The target was a bacterial DUF2442 domain-containing protein, or possibly one domain of it. The site lay across helical segments and nearby loops, a surface mixing charged and hydrophobic side chains.

Target sequence: MIWITEAEYIREYKIRLVFNTGAEGIADLEDVLKNDKREIFRLTAKPGNFTKFRVEADTLVWDTGLDLAPEFLFDCVKLGEMVRG

The binder was an antibody Fv, with a heavy variable domain (VH) and a light one (VL), each numbered sequentially rather than by an antibody scheme.

Starting design: VH: DVQLQESGPSLVKPSQTLSLTCSVTGDDFEYSAYSWIRKFPGNRLEYMGYVLNEETKFYNPSLKSRISITRDTSKNQYYLDLNSVTTEDTATYYCANSALAYWGQGTLVTVSA VL: DIVLTQSPATLSVTPGNSVSLSCRASQSIRSYLHWYQQKSHESPRLLIKAATTLESGIPSRFSGSGSGTDFTLSINSVETEDFGMYFCQQDYDELDTFGGGTKLEIK

The two are predicted to dock like this:
Amino acid sequence: MIWITEAEYIREYKIRLVFNTGAEGIADLEDVLKNDKREIFRLTAKPGNFTKFRVEADTLVWDTGLDLAPEFLFDCVKLGEMVRG
Amino acid sequence: DVQLQESGPSLVKPSQTLSLTCSVTGDDFEYSAYSWIRKFPGNRLEYMGYVLNEETKFYNPSLKSRISITRDTSKNQYYLDLNSVTTEDTATYYCANSALAYWGQGTLVTVSA
Amino acid sequence: DIVLTQSPATLSVTPGNSVSLSCRASQSIRSYLHWYQQKSHESPRLLIKAATTLESGIPSRFSGSGSGTDFTLSINSVETEDFGMYFCQQDYDELDTFGGGTKLEIK
């Protein structure tokens, strides 16, 4: 079972994530937010809203109410460059 | 096409609650967010807030203690309640979708004793 | 709050001439800047979204440019139907804000 232990805003739509597995990387969520037509994604994509997230119940949650599953975010990190944070 | 129409009183007394309804057609109402905007005499526009659902709402901080925006999906309507109005709340009130691409015709509300 | 400052407040132009309207943001809003026209007794009409994208149904004589803090709406060869108020609006921040408007009037 994968869960998030840390999340840090980097820039634009990029968040550094650390998982309980010890994996760490940057998730770029721009396409995720742009490709979903549901209004909560558009609201969360507003830059002033995008930075308002937290780790809650081991998931990533925004003030808009959007939450993203740790397993999904783990896959986002694997698609990005694997570099030390 | 998305159509929005405001309805409600045109005259409200100071200290009362201003209550407006927006009726929406041609939209996927359940999954859309809707806004209220007002235009004061002198052409100043003010964003009042939006509602998506019970857990996802935003209110302009300048109105926070006085404003409530709610919705009824079964009627394709959403509502504005603005408490404790003064003459400074006299404005034309617009409903719009949250992206502000589709607007109602606007309704003038005058707050006067 | 992000303040949008529009200039000039009033712009007088002879039909057929071209004009540019300015909107300046108090901080970078990237391209989250939109332009509206409002004629007397009408609702605002979206012209340009995301600084540069012309909305469907809007004449091609309208165009938008800029990013960051400085934005421009241009009207090439102004027509008599173009006179009215023009507003910029940002949706970068949680709170949307509008500029004070530019009145475009006949010279």

All the structures and binding outcomes described here were computed from modelled complexes, and none was measured. At the start, VH faced target E39, I40, R42, L43 and T64, while VL met target Y13, K46, P47, G48 and K52. Each trial was built on, and compared with, the best design so far, called the baseline.

Trial 1 changed Y to F at position 31 of VH, in CDR-H1, where the tyrosine only grazed target E39. Relative to the baseline, the substitution was predicted to be neutral for binding, and it was not kept. Phenylalanine grazed E39 too, suggesting that the hydroxyl had contributed little.

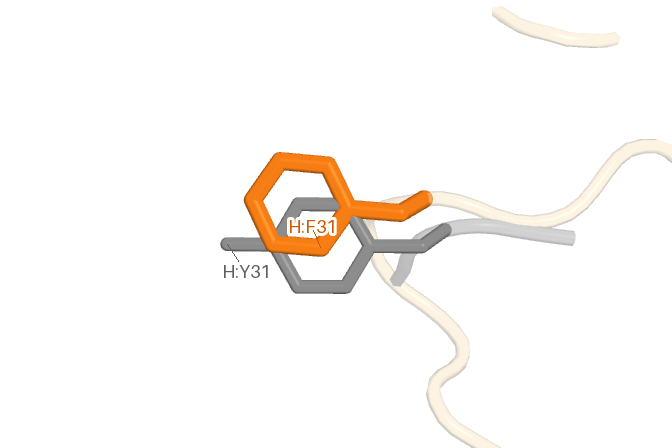
Y to F at VH position 31, with the old side chain gray and the new one orange; target residues, blue in close-ups, were too distant to draw here. These views use one predicted model apiece and draw its polar contacts as dashes; the description keeps to bonds found in a majority of the models.

Trial 2 changed E to S at position 94 of VL, in CDR-L3. The glutamate formed a salt bridge with target K52, and its backbone hydrogen-bonded to target K46. The modelled complex was likely tighter, and this became the baseline. Serine kept the backbone bond and made hydrogen bonds to target N49, K52 and the backbone of G48. A short hydroxyl side chain probably fitted this polar spot well enough to outweigh the lost salt bridge.

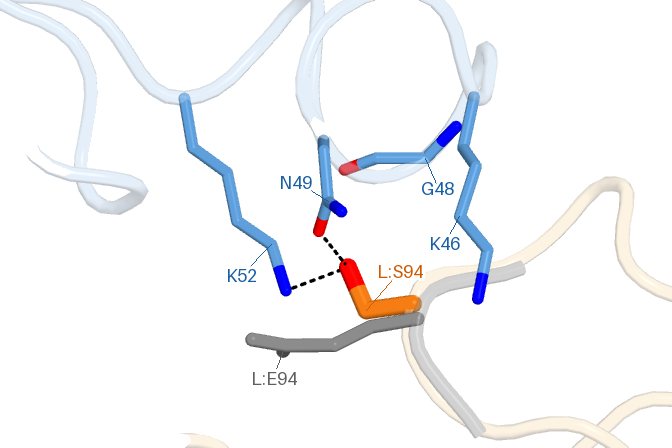
E to S at VL position 94, with target K46, G48, N49 and K52.

Trial 3 made two VH substitutions, T to I at position 56 in CDR-H2 and S to A at position 98 in CDR-H3. The threonine rested against target T64 and hydrogen-bonded to its backbone, while the serine hydrogen-bonded to target E39 and R42. When it came to this pair, predicted binding got worse, so the baseline stood. Isoleucine still lay against T64, and alanine offered only a backbone hydrogen bond to R42. Removing the hydroxyls probably cost useful polar contacts, though the two effects could not be separated.

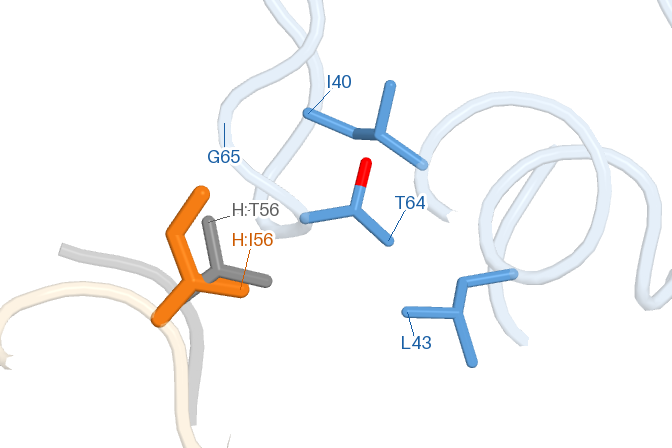
T to I at VH position 56, with target I40, L43, T64 and G65.

Trial 4 combined L to Q at position 52 of VH with Y to S at position 92 of VL. The CDR-H2 leucine nestled against target E39, I40 and L43. The CDR-L3 tyrosine covered target P47 and shared a backbone-to-backbone hydrogen bond with G48. Under these substitutions, computed binding was far worse, and both were dropped. The binder could no longer be placed reliably, leaving no new contacts to interpret. Losing nonpolar packing on both chains at once was a plausible cause.

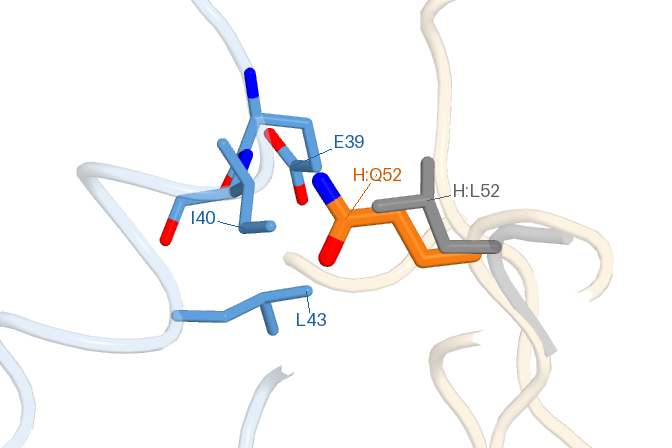
L to Q at VH position 52, overlaid on the earlier design's pose, with target E39, I40 and L43.

Trial 5 paired S to N at position 32 of VH with Y to W at position 32 of VL. The CDR-H1 serine had no consistent target contact, while the CDR-L1 tyrosine hydrogen-bonded to target Y13 and leaned on P47. With this pair, predicted binding improved, and both entered the baseline. The asparagine merely brushed target E39. The tryptophan gave up the Y13 bond but spread over target A45, K46 and P47. Its broader ring offered a plausible explanation, although neither substitution was tested alone.

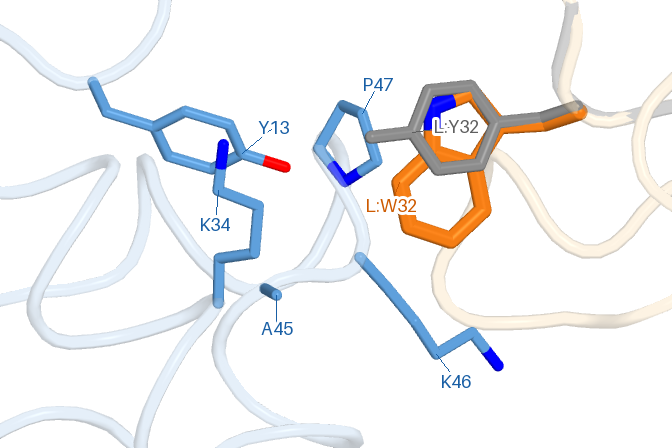
Y to W at VL position 32, with target Y13, K34, A45, K46 and P47.

Trial 6 changed Y to K at position 50 and L to G at position 52, both in CDR-H2 of VH. In this baseline, the tyrosine lay against target L43 and the leucine against target E39 and I40. The pair was predicted to be roughly neutral and was not carried forward. The lysine retained contact with L43 and formed a salt bridge with E39, but sat near the like charge of target K46. The glycine hardly reached E39.

The pose also shifted. The backbone of VH Y31 gained a hydrogen bond to target R42, and VH N53 bonded to the backbone of target K37 and packed against R38. Meanwhile, VH T56 lost its hold on target T64, and VH S98 lost its bond to target E39. Gains and losses apparently cancelled, a reminder that similar outcomes can conceal different interfaces.

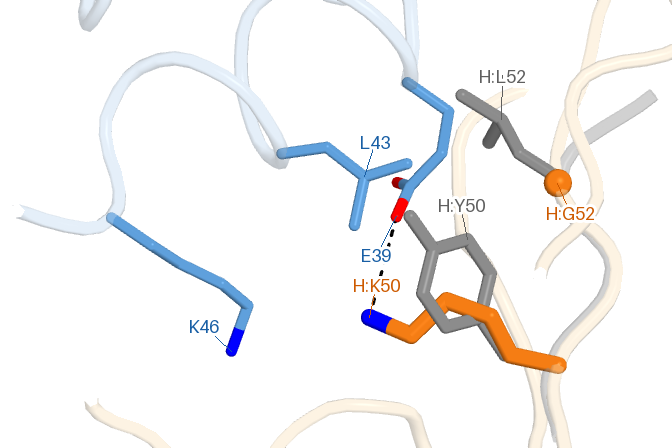
Y to K at VH position 50 and L to G at VH position 52, with the old binder overlaid on the new pose and target E39, L43 and K46 drawn.

Trial 7 changed A to Y at position 99 of VH, where the CDR-H3 alanine made only glancing contact with target R42. The modelled complex was likely no different in strength, and alanine stayed. The tyrosine did pack against R42, but covering a flexible, charged side chain may have been worth little.

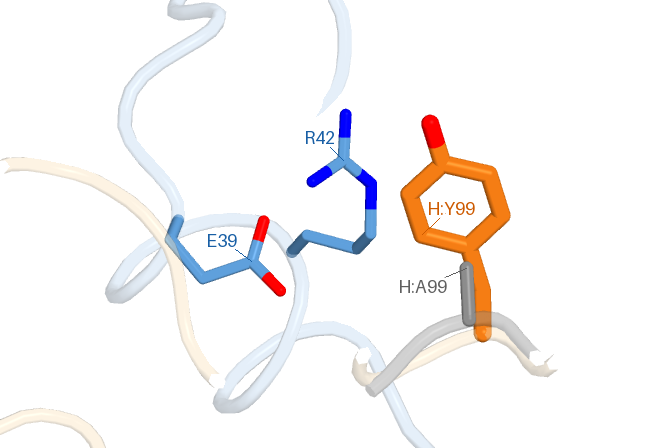
A to Y at VH position 99, with target E39 and R42.

Trial 8 changed D to I at position 91 of VL, in CDR-L3, where the aspartate lightly touched target R42 and K46. Here predicted binding got worse, and the substitution was discarded. Isoleucine kept only a faint contact with K46. Because opposite charges attract without close contact, the aspartate had probably helped to offset these basic residues in a way that a hydrocarbon could not.

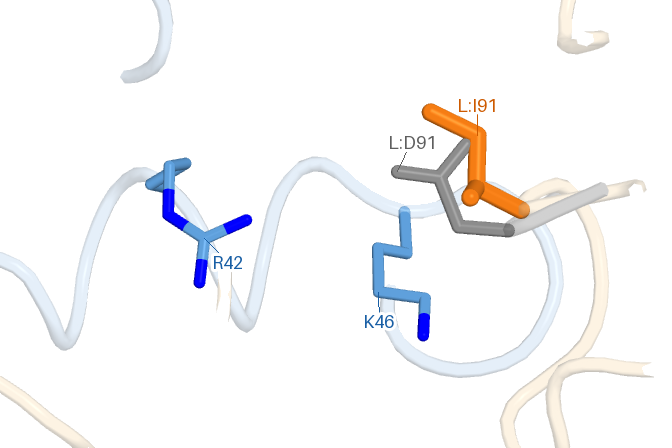
D to I at VL position 91, with target R42 and K46.

Trial 9 changed Y to E at position 31 of VH, where the tyrosine still just skimmed target E39. Under this substitution, computed binding was better, and it joined the baseline. The glutamate itself scarcely touched E39, but the backbone of nearby VH A33 gained a hydrogen bond to that residue. Direct contacts at position 31 did not explain the gain. Glutamate may have let the loop settle in a way that neither aromatic residue did.

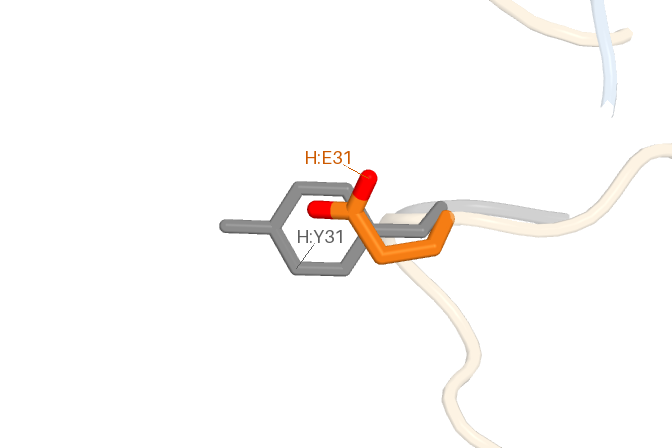
Y to E at VH position 31, with no target residue near enough to draw.

Trial 10 changed D to Y at position 96 of VL, where the CDR-L3 aspartate formed a salt bridge with target K46. Predicted binding was essentially unaffected, and the baseline stood. The tyrosine lay against K46, VL D91 took over the salt bridge, and VL Y92 and D93 packed against target G48. In exchange, VL W32 lost contact with target A45, and the backbones of VL D93 and S94 lost their bonds to K46. Having another acidic residue nearby probably cushioned the change.

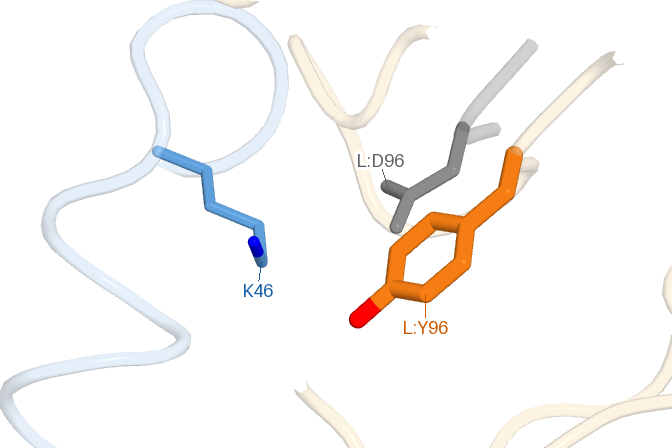
D to Y at VL position 96, with target K46.

Trial 11 combined Y to E at position 50 of VH with S to Y at position 94 of VL. The old tyrosine rested on target L43, and the serine hydrogen-bonded with target K46, G48, N49 and K52. The pair was predicted to be strongly detrimental and was rejected. No dependable pose emerged, so any explanation was tentative. Glutamate might have been repelled by target E39, which lysine at that position had reached, and a bulky ring might have disrupted the serine's network.

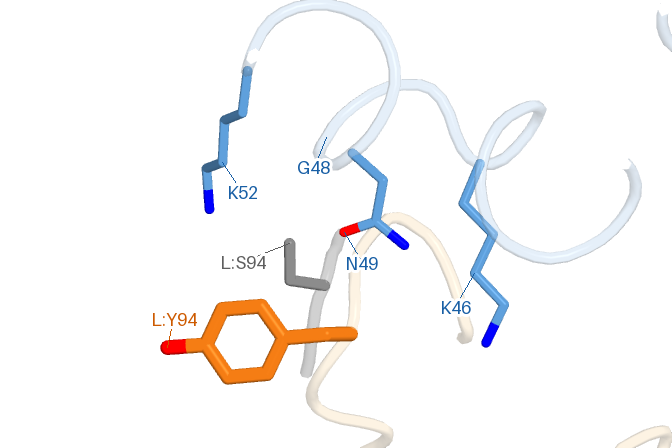
S to Y at VL position 94, with target K46, G48, N49 and K52.

Trial 12 changed S to D at position 31 of VL, a CDR-L1 residue without lasting target contact. The modelled complex was likely about as tight as before, and serine stayed. Aspartate found no steady partner either, presumably because the position lay outside the contact surface.

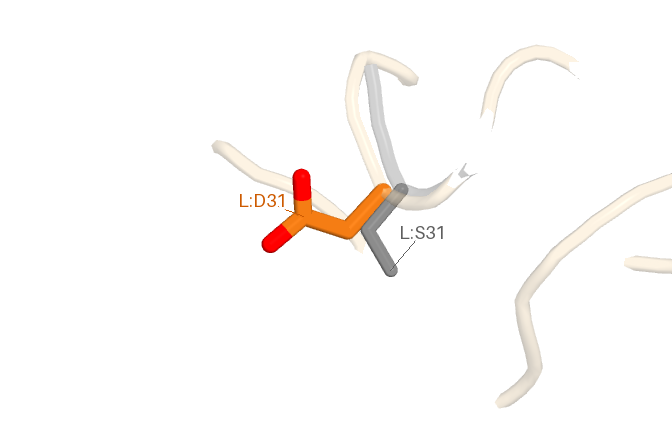
S to D at VL position 31, with no target residue within drawing distance.

Trial 13 changed A to M at position 99 of VH, where alanine only just reached target R42. When it came to methionine, predicted binding stayed about where it was, and the baseline was retained. The longer side chain lay against R42, as tyrosine had, again suggesting that this position had room for bulk but gained little from it.

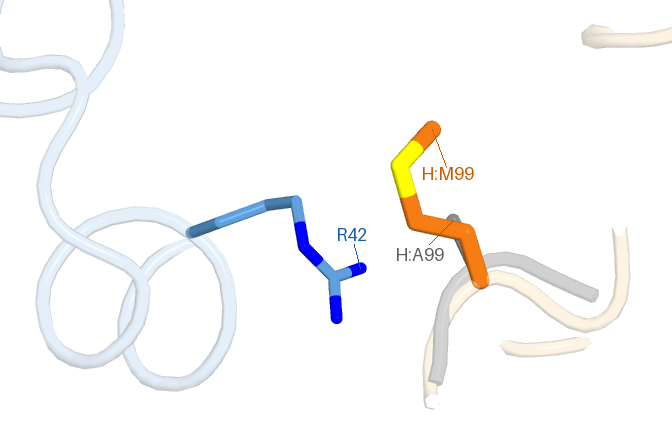
A to M at VH position 99, with target R42.

Trial 14 changed A to V at position 33 of VH, in CDR-H1. The alanine sat against target E39 and hydrogen-bonded to it through its backbone. Under this substitution, computed binding was worse, so alanine remained. Valine touched target E39 and L43, but the backbone bond disappeared, as did the packing of VH L52 against E39. Target R42 gained a bond to the VH S98 backbone and a salt bridge with VL D91, apparently without making up the loss. The branched side chain probably disturbed the close fit around E39.

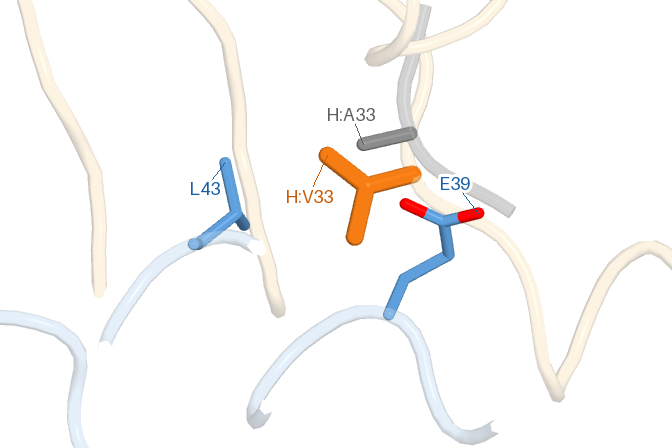
A to V at VH position 33, with target E39 and L43.

Trial 15 changed N to K at position 32 of VH, where asparagine brushed target E39. As for this substitution, predicted binding was essentially unaffected, and it was not adopted. Lysine also only brushed E39 and formed no salt bridge, suggesting that its opposite charge was poorly placed to help.

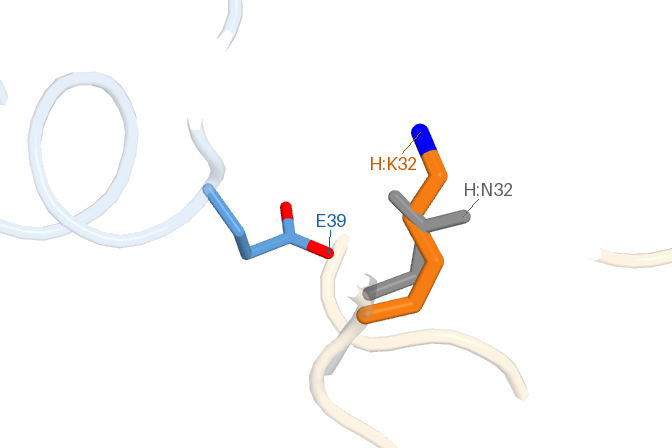
N to K at VH position 32, with target E39.

The best design overall came from trial 9, and it was predicted to bind far better than the start, with a confidently modelled interface. In VH it carried Y to E at position 31 and S to N at position 32. In VL it carried Y to W at position 32 and E to S at position 94.

Final design: VH: DVQLQESGPSLVKPSQTLSLTCSVTGDDFEENAYSWIRKFPGNRLEYMGYVLNEETKFYNPSLKSRISITRDTSKNQYYLDLNSVTTEDTATYYCANSALAYWGQGTLVTVSA VL: DIVLTQSPATLSVTPGNSVSLSCRASQSIRSWLHWYQQKSHESPRLLIKAATTLESGIPSRFSGSGSGTDFTLSINSVETEDFGMYFCQQDYDSLDTFGGGTKLEIK

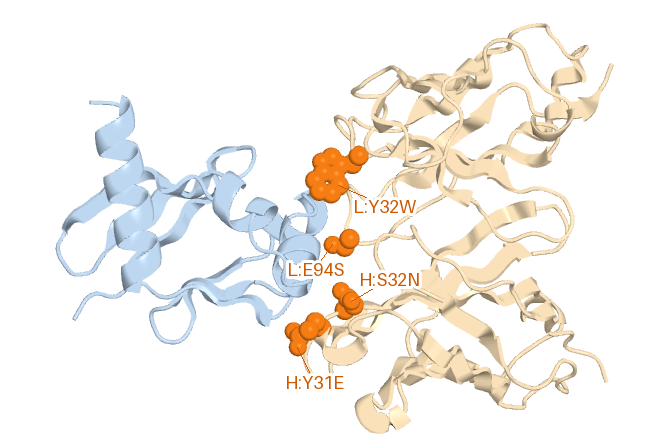
The whole final complex, with the target pale blue, the binder pale orange and the side chains that differed from the start as orange spheres.

On the VL side, the predictions favored aromatic cover for target P47, supplied by W32 and Y92 alongside R30. They also favored a small hydrogen-bonding serine at VL position 94 and negative charge near target R42 and K46, with VL D91 seemingly harder to spare than VL D96. In VH, they favored glutamate at position 31, a small alanine at 33 beside target E39, and hydroxyls at 56 and 98, which were tested only together. VH Y50 and L52 covered the hydrophobic patch at target I40 and L43, although a shifted pose did about as well without them.

The predictions argued against valine at VH position 33, isoleucine at VL position 91, and removing both VH hydroxyls. The largest predicted losses came from paired substitutions, either polar replacements at VH position 52 and VL position 92, or an acid at VH position 50 with a large ring at VL position 94. Extra bulk at VH position 99, or new charge at VH position 32 or VL position 31, brought no expected benefit.